Client: The target is an endonuclease domain-containing protein from Nitrospinota: MPSKNRPYPLPYDKSLKEKARSLRSNPTPAEKLFWKALKQMPFYKLRTFYRQKPIGSYIVDFYCHRFRLVIEIDGHSHGETETKINDQKRTEYLESQGLTVLRFTNQEVVKNTEAVMAKLEEIISEQKIDVKKH

The starting design is a 90-residue minibinder: MSKKEKKFLKKLLKKLEKLYNKFEATASETVLLISDAIEETKKAKKKGKISKKTGKELLKALEDLYDAHMEVAMKIIYAIELAKWEVKNQ

Co-folded model of the target and the binder:
């Protein structure tokens, strides 16, 4: 039965706009490196990635609609139970919206940027996402 | 849903997909240009080439533009998803 609340895709808490702008203006070193490398990838010219996009109650580091892809660059303290629970809740929500969540550590991005980009390209290709699919 | 309604929605969906493809054809470059403008404005403000007041107003306008670009994309997507949902479910 259709609901009168037909979903607006990827709704978000509008109060997050100012926080998202602040995060976009103050990227971490890993986020800067990732963004610089991402812009040079061949698939970037074909698909738009947004930085610090609000989705639900969260702000995701990078988002591409055509790939239904969220990329998170995590620098949290190792082994924190509450951090792991919050990460799980975050991922479960994003996946419930039909999104694929990719996580990279700050160290992976800083130390192995080319490997991170190669893995991203592989995952995009394995998702069978067709550039012309409508 | 009537046959007429379903035919209309499928035709509309084709038009909306074309709209989104045209939007996205330049969207990645548009995002880069807005981002570059924001970075240049931040640098000019920090170096004192523009006043703090002017820098703040320009940055707000440019960040509003970035957000608007994202929202236009999401609104086109919403129209497409709504049309698809109506075709599939009735």
């Amino acid at each position: 039965m259709p609901s009168k609340n037909r979903p607006y895709p990827l709704p978000y808490d509008k109060s997050l706009k100012e926080k998202a702008r602040s995060l976009r203006s103050n990227p971490t070193p890993a986020e800067k490196l990732f963004w610089k490398a991402l812009k040079q990838m061949p698939f970037y010219k074909l698909r738009t990635f947004y930085r610090q996009k609000p989705i639900g109650s969260y702000i995701v580091d990078f988002y591409c609609h055509r790939f239904r892809l969220v990329i998170e660059i995590d620098g949290h303290s190792h082994g924190e139970t509450e951090t792991k629970i919050n990460d799980q809740k975050r991922t479960e929500y994003l996946e419930s919206q039909g999104l694929t969540v990719l996580r990279f550590t700050n160290q992976e991005v800083v130390k192995n940027t080319e490997a991170v980009m190669a893995k991203l390209e592989e995952i995009i290709s394995e998702q069978k996402i067709d550039v012309k699919k409508h | 849903m009537s046959k007429k309604e379903k035919k209309f929605l499928k035709k509309l969906l084709k038009k909306l997909e074309k709209l989104y493809n045209k939007f996205e054809a330049t969207a990645s470059e548009t995002v880069l240009l807005i981002s570059d403008a924001i970075e240049e404005t931040k640098k000019a403000k920090k170096k004192g080439k523009i006043s703090k007041k002017t820098g703040k107003e320009l940055l707000k306008a440019l960040e509003d533009l970035y957000d608007a670009h994202m929202e236009v994309a999401m609104k086109i997507i919403y129209a497409i998803e709504l049309a698809k949902w109506e075709v599939k479910n009735q």

How does it sit?

Consultant: It lays two helices against a largely basic surface. On the first, binder Glu24 forms a salt bridge with target Arg66, and binder Ser35 hydrogen-bonds to target Arg51. On the second, binder Tyr66, His69 and Met70 gather around target Tyr50, while nearby acids pair with target Arg21 and Arg24. Every structure and outcome here comes from computation, not measurement.

Client: What does M70E+L82Q do to the binder?

Consultant: It is predicted to be tolerated, with no clear gain, so the parent sequence stays. Glu70 keeps methionine's packing against target Tyr50 and Lys53 and adds a salt bridge to that lysine, while Gln82 nearly loses touch with target Arg6. A gain and a loss may cancel.

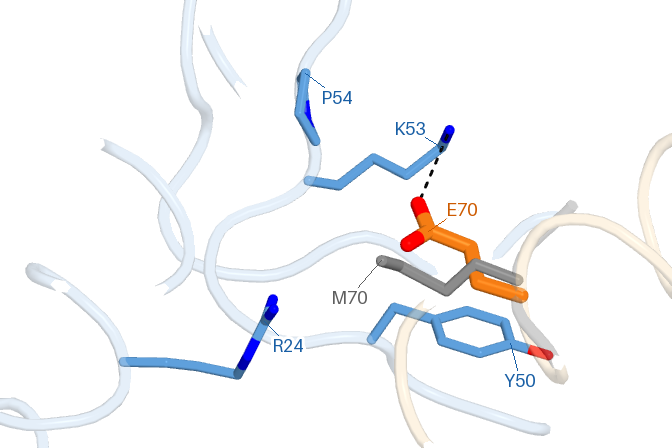
M70E, with the old side chain gray, the new one orange, and target Arg24, Tyr50, Lys53 and Pro54 blue. Throughout, dashed lines are the polar contacts of just the one model drawn; a bond that most other predictions lack is treated as absent in the text.

Client: And Y66M+D67H?

Consultant: This candidate is expected to reduce affinity and is dropped. In the parent sequence, Tyr66 rests against target Arg24 and Tyr50, and binder Asp67 pairs with target Arg21 and Arg24. The candidate cannot be placed reliably, so losing those interactions is only a plausible cause.

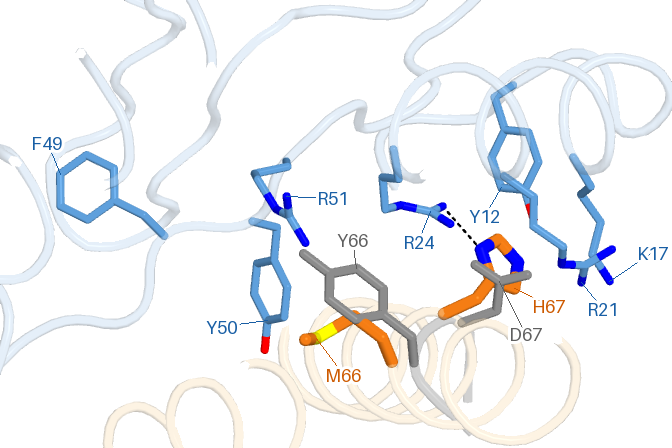
Y66M+D67H, with target residues including Arg21, Arg24, Tyr50 and Arg51.

Client: How about E24D+M70T+I77F?

Consultant: The predicted effect is negative, and the parent sequence stands. The original side chains touch target Arg66, Tyr50, Lys53 and His65. With no trustworthy arrangement for the new complex, blame cannot be assigned to any one mutation.

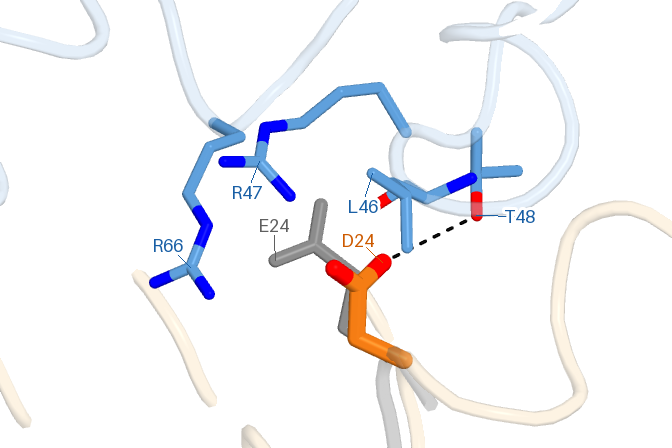
E24D, with target Leu46, Arg47, Thr48 and Arg66.

Client: What about I77Y?

Consultant: It is expected to enhance affinity and is carried forward. Tyrosine lies against target His65, as isoleucine does, and binder Glu81 gains a hydrogen bond to that histidine. Binder Met74 also trades target Leu10 for Tyr63. The ring may settle this patch better, though several contacts shift together.

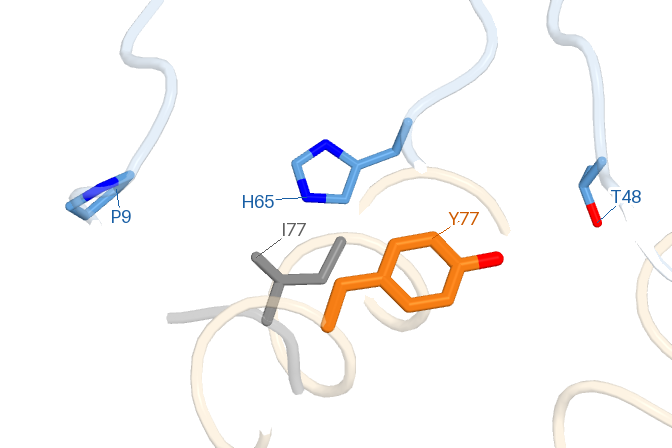
I77Y, with target Pro9, Thr48 and His65.

Client: Does A25T change anything?

Consultant: The predicted effect is neutral, so it is not kept. Neither alanine nor threonine holds a lasting contact with the target here.

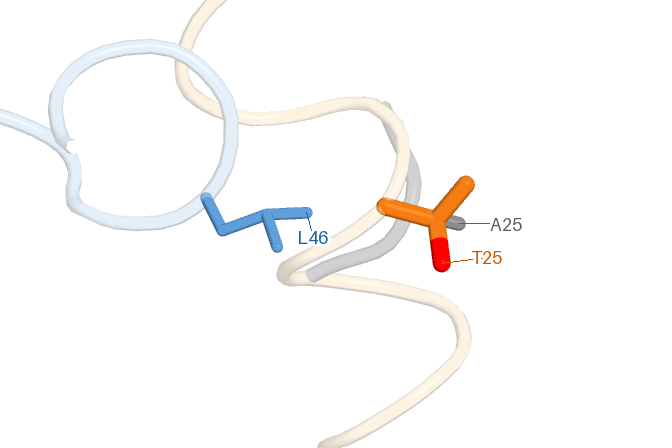
A25T, with target Leu46.

Client: And G48K?

Consultant: It is predicted to be tolerated without benefit, leaving the parent sequence unchanged. This binder loop position lies away from the target, so the added charge finds no partner there.

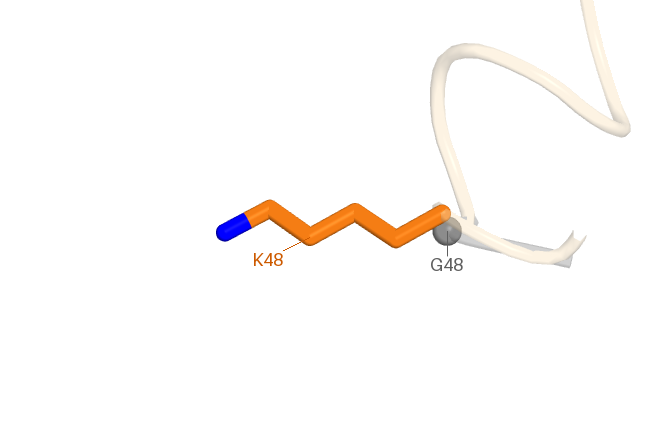
G48K, with no target residue near enough to draw.

Client: What happens with Y66I?

Consultant: It is expected to hurt, so binder Tyr66 stays. Tyrosine packs against target Arg24 and Tyr50 and hydrogen-bonds to the backbone of target Arg51, whereas isoleucine only grazes Arg24. The site probably needs the ring's reach and its hydroxyl.

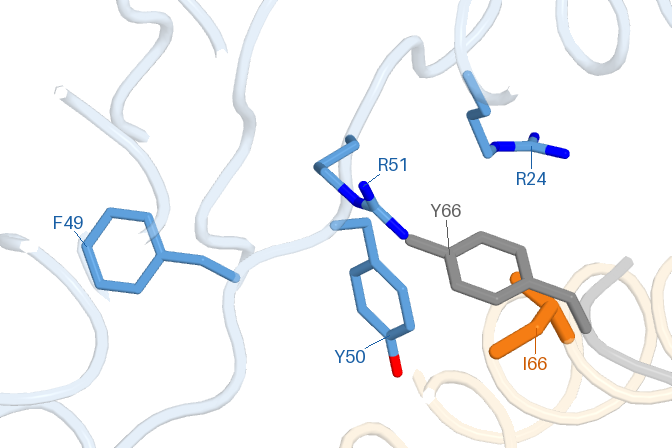
Y66I, with target Arg24, Phe49, Tyr50 and Arg51.

Client: How does M70Y fare?

Consultant: It is predicted to be damaging and is set aside. Tyrosine keeps the contacts with target Tyr50 and Lys53 and reaches Tyr63, but binder Met74 loses its hold on target Lys53 and Tyr63. The bulkier ring may crowd its neighbor.

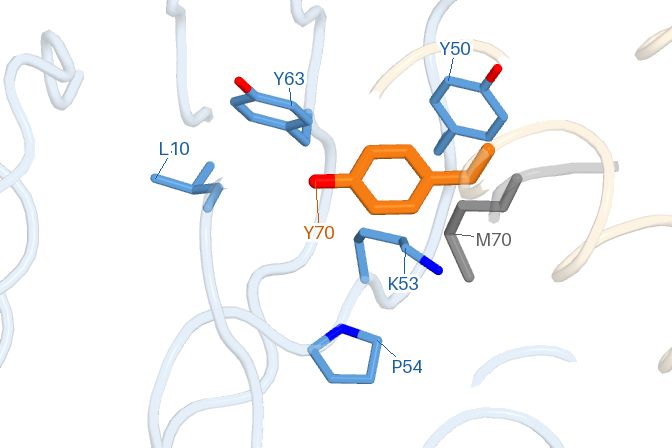
M70Y, with target residues including Tyr50, Lys53 and Tyr63.

Client: What about K84I?

Consultant: It is expected to help and joins the parent sequence. Lys84, late in the binder's second helix, touches target His134, while isoleucine has no steady partner. Farther off, binder Glu24 gains contacts with target Arg47 and Thr48. Removing positive charge near a basic target may be useful, but the local contacts do not explain the gain.

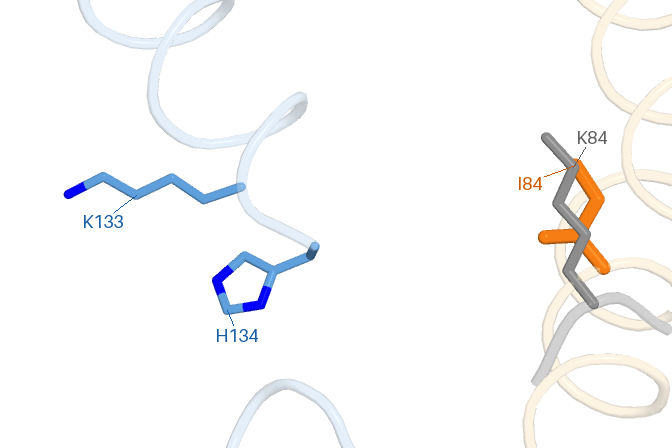
K84I, with target Lys133 and His134.

Client: And E24D+S35E?

Consultant: The pair is predicted to be advantageous, and both are kept. The shorter Asp24 retains the salt bridge to target Arg66 and adds a hydrogen bond to the side chain of target Thr48. Binder Glu35 replaces serine's hydrogen bond to target Arg51 with a salt bridge, and also packs against and hydrogen-bonds to target Trp35. Either mutation could be responsible.

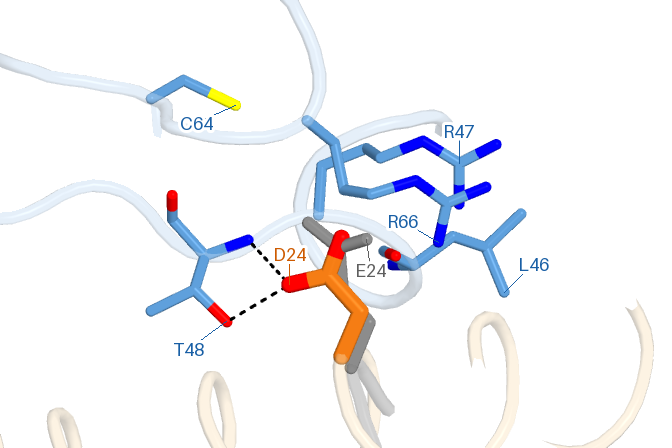
E24D, with target residues including Arg47, Thr48 and Arg66.

Client: What does M70D do?

Consultant: It is expected to reduce affinity, so binder Met70 remains. Aspartate still touches target Tyr50 and Lys53 and adds a salt bridge to the lysine. Since glutamate is tolerated alongside L82Q, the trouble may be a short side chain holding its charge too close to a packed surface.

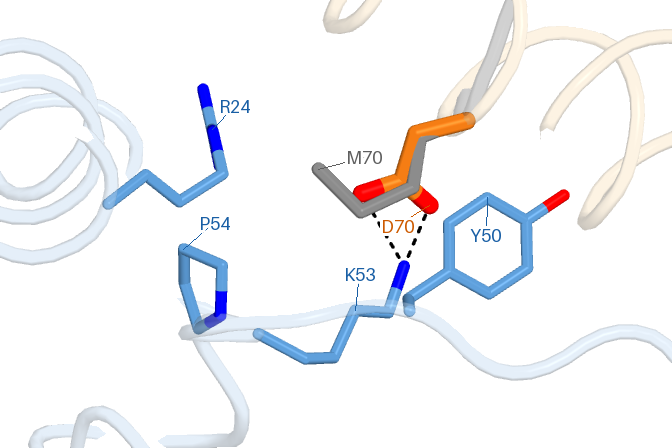
M70D, with target Arg24, Tyr50, Lys53 and Pro54.

Client: How about E35D+D64S+D67S?

Consultant: The predicted effect is positive, and all three enter the parent sequence. Asp35 keeps target Trp35 and Arg51 and adds a salt bridge to target Lys39. The serines give up salt bridges: Ser64 hardly reaches target Arg21, and Ser67 hydrogen-bonds to target Arg24. Those acids appear dispensable, though no mutation here can be credited alone.

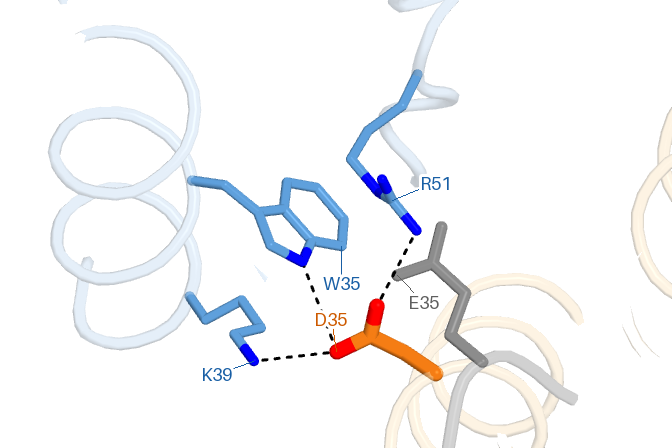
E35D, with target Trp35, Lys39 and Arg51.

Client: And M70Y+N89I?

Consultant: This candidate is expected to hurt badly and is discarded. Tyr70 spreads beyond methionine's partners onto target Tyr12 and Pro54, while Ile89 loses asparagine's contact with target Pro2. M70Y is unfavorable alone in an earlier parent sequence, so it probably contributes despite touching more of the target.

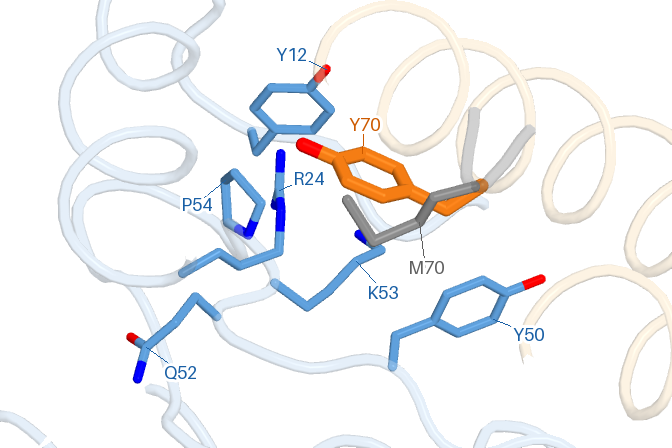
M70Y, with target residues including Tyr12, Tyr50, Lys53 and Pro54.

Client: What about D24L+A25Q+E63R?

Consultant: It is predicted to be severely damaging and is not adopted. In the parent sequence, Asp24 engages target Thr48 and Arg66, Ala25 just brushes target Lys45, and Glu63 pairs with target Arg24. No dependable binding geometry emerges, but removing one acid and reversing another's charge beside arginines is a likely cause.

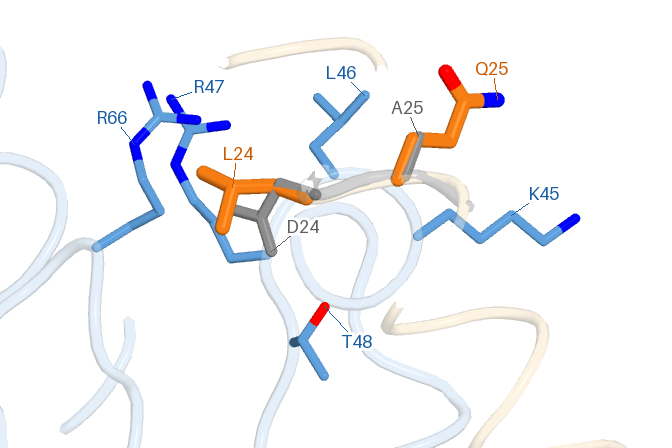
D24L+A25Q laid onto the earlier design's pose, with target residues including Lys45, Thr48 and Arg66.

Client: Does S28G matter?

Consultant: Predicted affinity is about unchanged, and binder Ser28 stays. Glycine loses serine's hydrogen bond to the backbone of target Tyr44 and its packing against target Thr48. The bond from the binder's backbone to Thr48 survives, which may be enough.

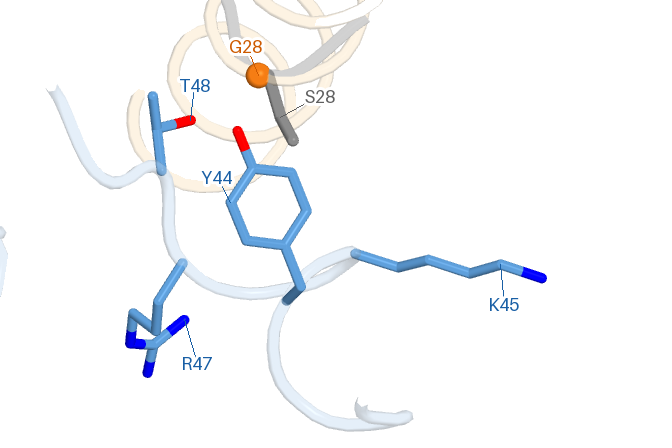
S28G, with target Tyr44, Lys45, Arg47 and Thr48.

Client: And D35I?

Consultant: The predicted effect is strongly negative, so binder Asp35 is retained. Isoleucine still leans on target Trp35, but loses the hydrogen bond to it and the salt bridges to target Lys39 and Arg51. Nonpolar packing apparently cannot replace that polar network.

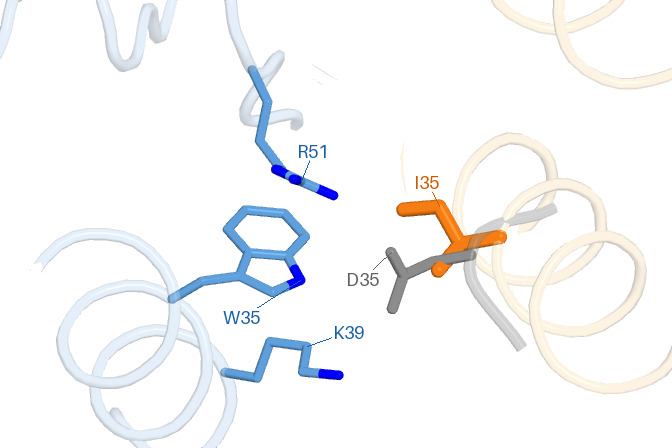
D35I, with target Trp35, Lys39 and Arg51.

Client: Which design comes out best overall?

Consultant: The one carrying E24D+S35D+D64S+D67S+I77Y+K84I, a combination expected to enhance affinity greatly over the start, with a confidently modelled interface. Its sequence is: MSKKEKKFLKKLLKKLEKLYNKFDATASETVLLIDDAIEETKKAKKKGKISKKTGKELLKALESLYSAHMEVAMKIYYAIELAIWEVKNQ

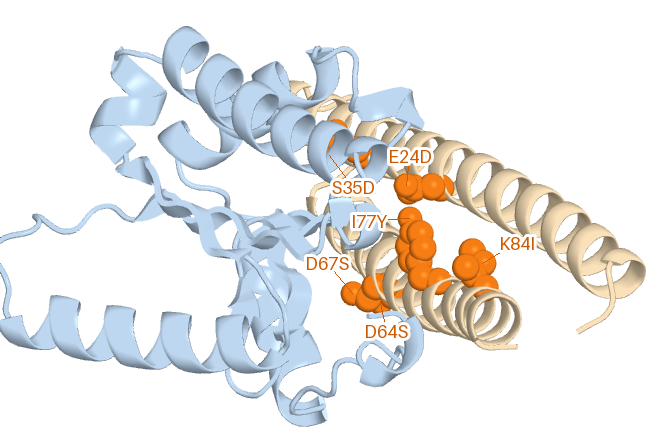
The final complex, with the target pale blue, the binder pale orange, and side chains that differ from the start as orange spheres.

Client: So what does this target want from a binder?

Consultant: On the binder's first helix, the predictions favor short acids: Asp24 against target Thr48 and Arg66, and Asp35 among target Trp35, Lys39 and Arg51. On the second, they favor aromatic Tyr66 and flexible Met70 around target Tyr50, and Tyr77 against target His65. Binder Glu63 is probably worth keeping near target Arg24, while serines suffice at binder positions 64 and 67, and isoleucine is preferred to lysine at 84.

They argue against isoleucine at binder positions 35 and 66, against tyrosine or aspartate at 70, and, less certainly, against a nonpolar residue at 24 or a positive one at 63. Even on this basic surface, an added salt bridge is not always predicted to help, so the side chain's length and fit seem to matter along with its charge.